A minibinder for an SRPBCC family protein from Nocardiaceae

A tyrosine on one of the target's strands offered a binder both an aromatic ring to lean on and a hydroxyl for hydrogen bonding. The site around it, on an SRPBCC family protein from Nocardiaceae, combined strands and loops with a helical stretch rich in phenylalanines. All structures and binding effects described here were predicted by computation, and none was measured at the bench.

Target sequence: MAELSISVTRHVNAPVDTVWQVLTDLDNAADTLSGVTSIERLAGEGYAVGTKWRETRKMMGKEASEDMWVAEVDAPTRTVVKANSHGMNYTSGFTLKPDAAGTILEMYFSGESESTSRISKIFTAVFGRLGARVTRKFMAKDLEDIAAKAESLAGK

Starting binder sequence: NKSFEEEVEEEVKALIKYIKKVMKAVKKEDKKIFKKLKKVVLSFFKRIFPGFEDELEEELDEVEEEDD

Modelled complex:
């Protein structure tokens, strides 16, 4: 049972391989994602299982950092990224499905408490549909940025 | 980015207000659960809503310090 699981889907007018290139290009992620101010590699090269980085984001004049790592890669259609923070285990991922006009890009996000699933369930109940709706808006902004970059590279 | 921040600010602040209300009730029922849940919601805010974690923390610190 997912304690908190949220997804957003967007069609991108670019080929799957172009979208994949944008998603996995950590060195340029701060230029692509408007909320990201820096990426610091902590382990690994390129984008492979075990690649790890510190991602810093800025909003409302404040910065926050999270350490993230690649848990799964099934190029060019699927990848899973994980983070641990303050007793929570976060999983996010992307799936890419080609179609005649481009790519269907889905991002999902889930979080679980390290201590117990009970706390995660209470959190999900407290967070409610309002929290999920606002979360989807933040996720959709990242997908918008990814789509814009990929479409630019594809000459659209 | 400033346009996106303006778009979501009111909604995130409304979410903070709702969380504070629910957390007051949680504290009255069980202070140990309140403390654990406070860490979880702050962690989530830092992960998903960067820039708003401090405001939520101030509100929840106020709840924690209140006398019932």
């Amino acid at each position: 049972m997912a304690e908190l699981s949220i997804s957003v889907t967007r069609h991108v007018n670019a080929p799957v391989d172009t979208v994949w290139q944008v998603l996995t290009d950590l060195d340029n992620a701060a230029d692509t994602l408007s909320g990201v101010t820096s990426i610091e590699r902590l382990a690994g090269e390129g984008y492979a299982v075990g690649t790890k980085w510190r991602e810093t984001r800025k909003m409302m004049g404040k910065e926050a950092s999270e350490d993230m790592w690649v848990a799964e890669v099934d190029a060019p259609t699927r990848t899973v990224v994980k983070a641990n923070s303050h007793g929570m285990n976060y999983t996010s991922g992307f799936t890419l499905k080609p179609d005649a006009a481009g790519t269907i890009l889905e991002m999902y996000f889930s979080g679980e408490s390290e201590s117990t699933s009970r706390i995660s369930k209470i959190f999900t109940a407290v967070f409610g549909r309002l929290g999920a709706r606002v979360t989807r808006k933040f996720m959709a902004k990242d997908l918008e940025d990814i789509a814009a970059k990929a479409e630019s590279l594809a000459g659209k | 980015n400033k346009s996106f921040e303006e778009e979501v600010e009111e909604e995130v602040k409304a979410l903070i207000k709702y969380i504070k209300k629910v957390m007051k009730a949680v504290k009255k029922e069980d202070k140990k659960i309140f403390k654990k849940l406070k860490k979880v919601v702050l962690s989530f805010f830092k992960r998903i809503f960067p820039g708003f974690e401090d405001e939520l923390e101030e509100e929840l610190d106020e709840v924690e310090e209140e006398d019932d």

The binder had 68 residues in three helices. Its first helix lay along target residues V126 to K141, its second passed over that tyrosine, Y90, and the following loop and third helix approached the target's R57 to K62. Each variant was made from the working design, meaning the best one so far.

The substitution S43→H, in the second helix, gave a large predicted loss. The serine had rested against the target's H86 and hydrogen-bonded to Y90 and the backbone of S85. The variant could not be placed reliably on the target, perhaps because a histidine ring was too bulky for this polar niche.

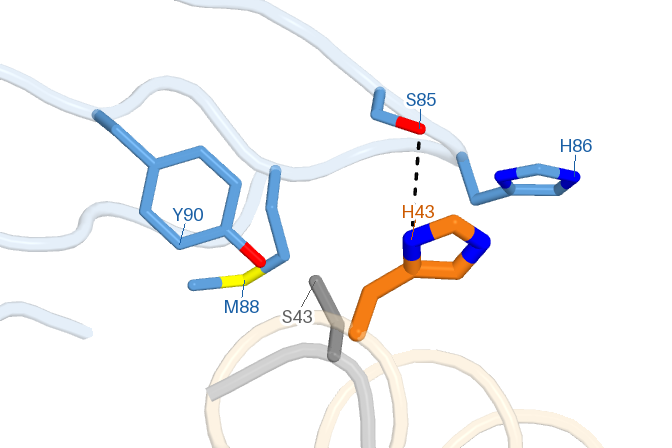
S43→H beside target S85, H86, M88 and Y90, with the old side chain gray, the new one orange and the target's residues blue. Each close-up shows one of several predicted models, with close polar atoms joined by dashes; the text counts only contacts that most of the models share.

The variant V8→Q/K36→Y/V40→Y/K46→N was a much poorer predicted binder. Y40 gained a hydrogen bond to target S113 but gave up the valine's contact with F123, while Y36 stayed against target I119. Q8 lost target K137, N46 lost target A64, and the unchanged binder F4 shed most of its packing. Lost nonpolar contact may have outweighed the new bond, though no single substitution could be blamed.

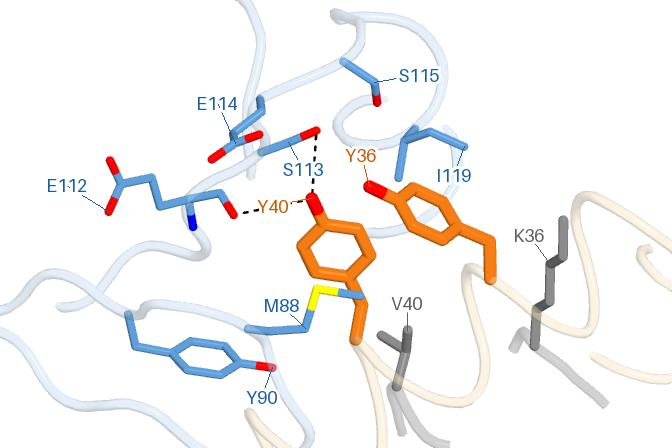
V40→Y and K36→Y near target M88, Y90, S113 and I119.

S43→A was predicted to weaken binding. Alanine still touched the target's H86 and kept a main-chain hydrogen bond to Y90, but the bonds that serine's hydroxyl had made to target S85 and Y90 disappeared. This suggested that the hydroxyl contributed something that small size alone could not supply.

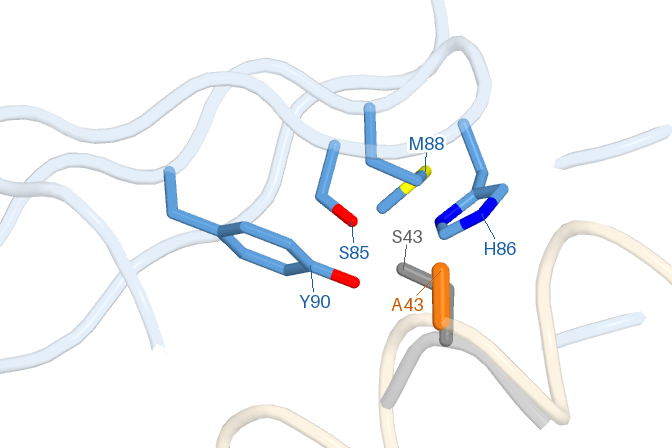
S43→A with target S85, H86, M88 and Y90.

A predicted loss followed from N1→D/E7→D/E11→L/G51→I. In the first helix, L11 traded salt bridges with target R133 and K137 for broader packing that included L130 and V134, while D1 and D7 only grazed the target. In the loop, I51 pressed on target M59 and K62, and binder E5 lost its hydrogen bond to the backbone of target M60. Either the missing charge pairs or the loss of a flexible glycine could have been responsible.

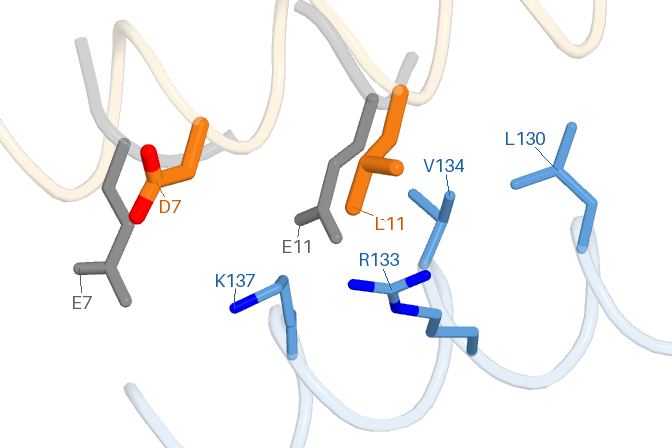
E11→L and E7→D facing target L130, R133, V134 and K137.

F4→L/V40→K/S43→D/I48→M was predicted to be severely damaging. No dependable model of the complex emerged, so there were no new contacts to read. Binder V40 had lain against target M88 and F123, and S43 had bonded to the target's backbone, so charges at these positions were plausible culprits. The effects of the accompanying substitutions could not be separated.

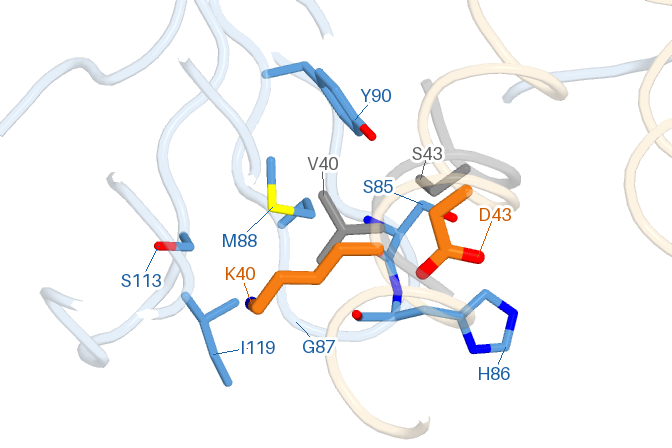
V40→K and S43→D near target S85, H86, M88, Y90 and S113.

K36→E/V40→L/R47→Y/P50→I was a better predicted binder and became the working design. In the second helix, Y47 kept the arginine's contacts with target E66, Y90 and F109 and added M68 and A83. L40 held on to target M88 and F123 while reaching S113, and E36 remained against target I119. In the loop, proline had met only target R57, whereas I50 also covered M59, K62 and A64.

Nearby, the hydrogen bonds from the binder's S43 side chain and F44 backbone to target Y90 were lost. Instead, F44 settled against that tyrosine and S43 bonded to the backbone of target H86. Fuller nonpolar coverage of the strands was a likely source of the gain, but the credit belonged to the substitutions as a group.

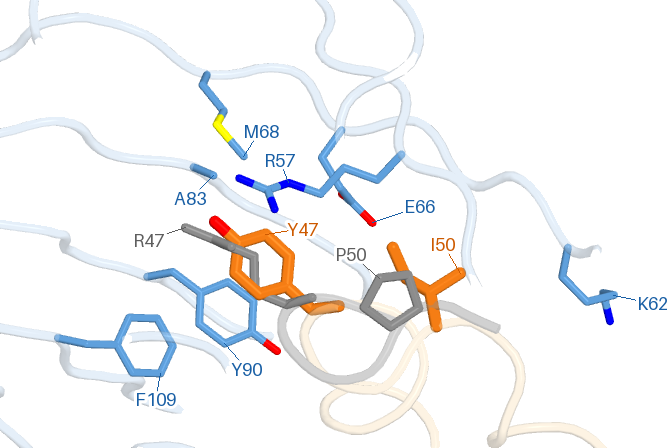
R47→Y and P50→I among target R57, K62, E66, M68, A83, Y90 and F109.

I19→F, in the first helix, was predicted to be neutral and was not kept. The ring retained isoleucine's contact with target V126 and extended to F127. Either hydrophobic side chain seemed adequate here.

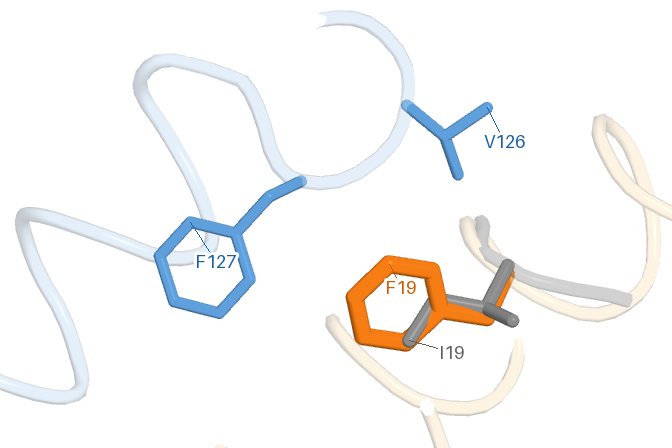
I19→F next to target V126 and F127.

G51→M was predicted to be strongly deleterious. The loop glycine had only skimmed the target, whereas methionine lay against its M59 and K62. Farther away, binder Y18 lost target L130 and binder I33 lost target I122. Glycine allows backbone angles that other residues resist, so replacing it may have reshaped the loop and shifted the helices. The earlier variant containing G51→I was consistent with that reading.

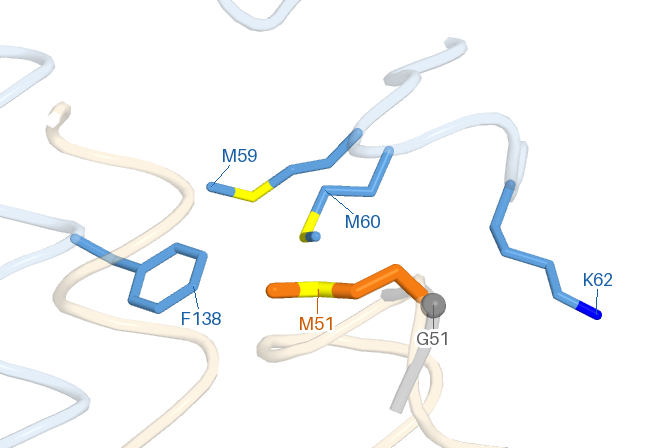
G51→M with target M59, M60, K62 and F138.

L37→E, in the second helix, produced a poorer predicted binder. Leucine had sat against target I122 and F123. Glutamate left F123 and formed a salt bridge with target R118 and hydrogen bonds to S120 and the I122 backbone. Packing was also redistributed, with binder V22 and I33 losing contacts as others gained them. The new polar bonds probably did not repay the cost of bringing a charge onto a greasy patch.

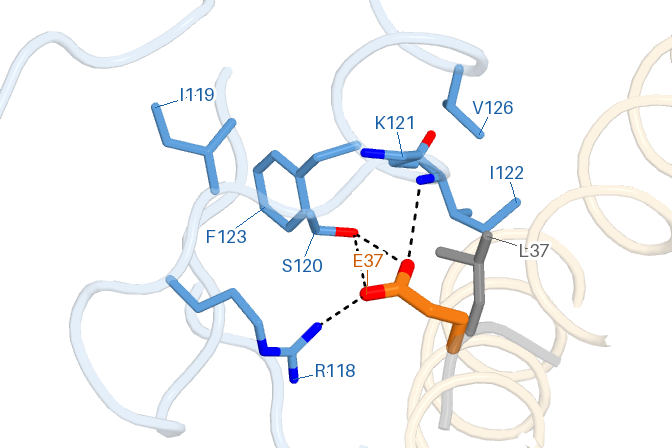
L37→E near target R118, S120, I122 and F123.

With E5→D/V8→E/V26→L/I48→E came a large predicted loss, and the binder's position on the target became uncertain. Binder V8 had contacted target F138, and binder I48 had contacted target F109. Burying carboxylates against those rings would be costly, which offered a likely explanation. Shortening binder E5, which had bonded to the backbone of target M60, might also have contributed.

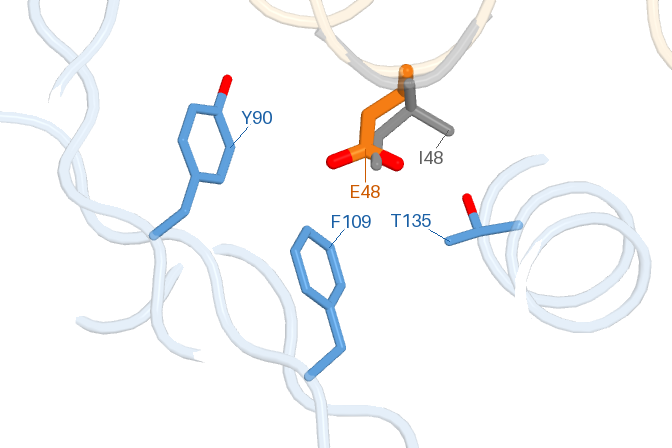
I48→E near target Y90, F109 and T135, with the variant superimposed on the earlier design's pose.

I50→D was predicted to be damaging. Isoleucine had spread from the binder's loop across target R57, M59, K62 and A64, but aspartate made only glancing contact and formed no salt bridge despite the positive charges nearby. This patch appeared to favor a nonpolar partner, presumably because arginine and lysine also present long hydrocarbon stems.

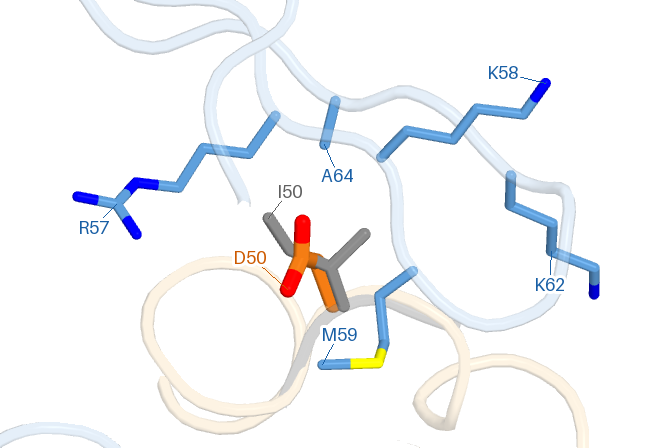
I50→D beside target R57, K58, M59, K62 and A64.

I48→M, at the end of the second helix, was predicted to strengthen binding and was carried into the working design. Just before this change, isoleucine had contacted only target F109, whereas methionine also reached T135 and F138. Its longer, flexible chain probably bridged the space between the target's strand and helix more fully. The same substitution had appeared in an earlier group with a large predicted loss, showing how a combination can conceal a useful change.

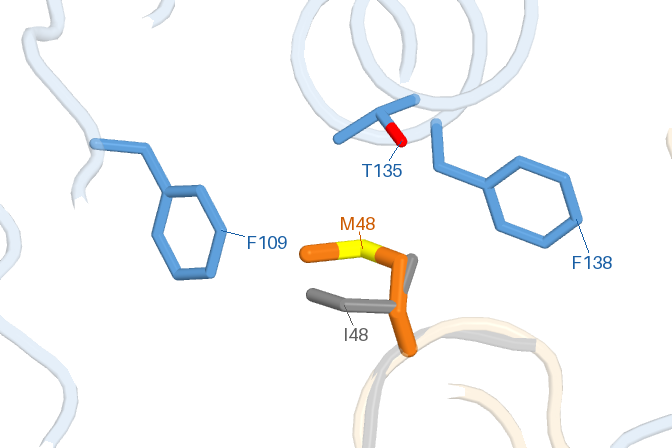
I48→M with target F109, T135 and F138.

V41→I was predicted to be tolerated but brought no gain, so valine stayed. This second-helix position already touched target F123, and the extra carbon extended its reach to V126. Valine apparently covered the patch well enough.

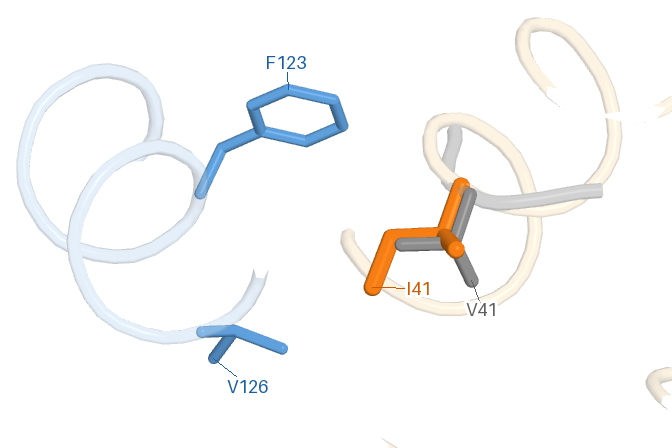
V41→I alongside target F123 and V126.

Y18→H left predicted binding about the same and was not adopted. On the first helix, tyrosine's packing against target L130 gave way to a hydrogen bond from histidine to the backbone of target V126. The interactions may have been of similar worth, or the position may have mattered little.

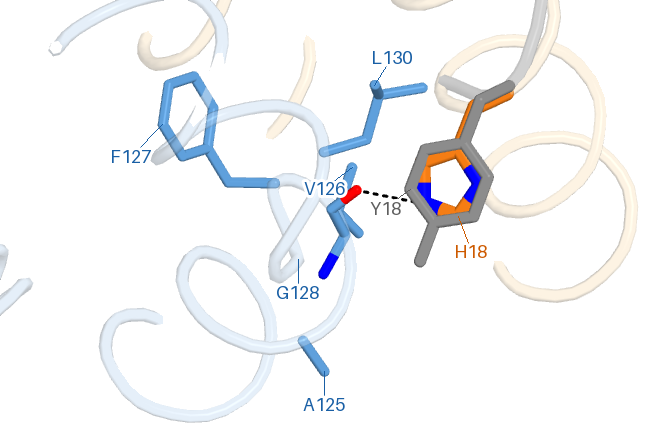
Y18→H near target A125, V126, F127, G128 and L130.

The charge reversal E9→K was predicted to be neutral, and the working design kept its glutamate. That first-helix residue had only brushed target M60, while lysine lay more fully against it. Neither formed a salt bridge with the target, which may explain the indifference to charge.

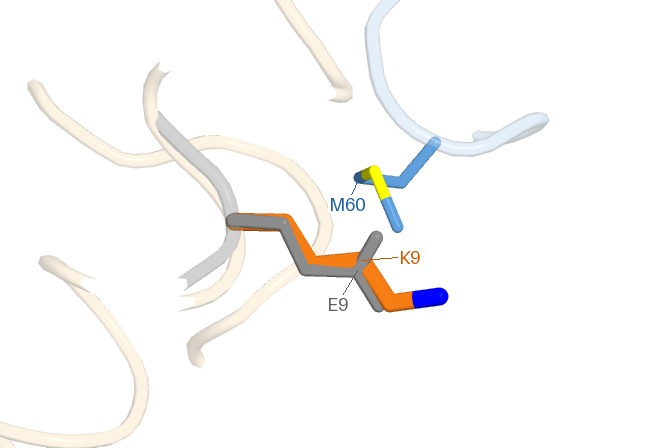
E9→K next to target M60.

F4→L/Y18→V/L37→K/L40→M was predicted to weaken binding greatly and was set aside. The binder's new L4 no longer reached target M59, although V18 still met target L130. K37 exchanged target I122 for S120, and M40 lost target S113, with both remaining on F123. A charge at position 37 was again a reasonable suspect, given the result with glutamate, but its effect was not isolated.

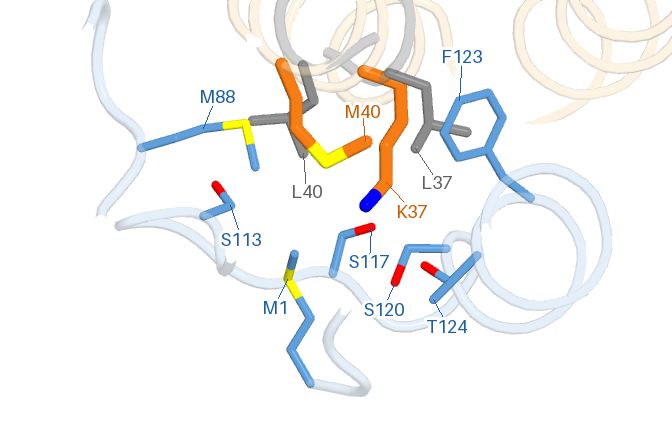
L40→M and L37→K among target M88, S113, S120 and F123.

The best design overall carried K36→E/V40→L/R47→Y/I48→M/P50→I. It was a far better predicted binder than the starting design, and its interface was modelled with confidence.

Final binder sequence: NKSFEEEVEEEVKALIKYIKKVMKAVKKEDKKIFKELKKLVLSFFKYMFIGFEDELEEELDEVEEEDD

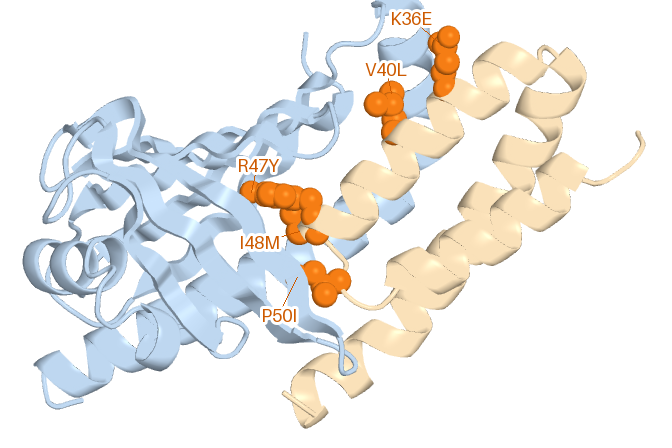
The whole final complex, with the target pale blue, the binder pale orange and the side chains that differ from the start shown as orange spheres.

For this target, the predictions favored a broad hydrophobic face built from the binder's second helix and the following loop. Aromatic F44 and Y47 met target Y90 and F109, a flexible M48 linked target F109 to T135 and F138, and binder F49 lay against the target's helical surface. Aliphatic side chains at binder positions 37, 40 and 41 covered target F123, and a nonpolar residue at 50 suited the patch from target R57 to A64. Of the retained substitutions, only I48→M was predicted to be beneficial in isolation.

Around that face, the predictions favored a small hydrogen-bonding serine at binder position 43 and glycine at 51. Binder F4, V8, V12 and L15 supplied further nonpolar packing, while acidic E7 and E11 paired with target K137, and E53 and D54 with target K62. Binder positions 9, 18, 19 and 41 tolerated the single substitutions tried. The predictions argued against replacing S43 or G51 and against a charge at 37 or 50, with less direct evidence against charges at 8, 40 and 48. New polar bonds brought no predicted gain when the substituted residue gave up hydrophobic packing to make them.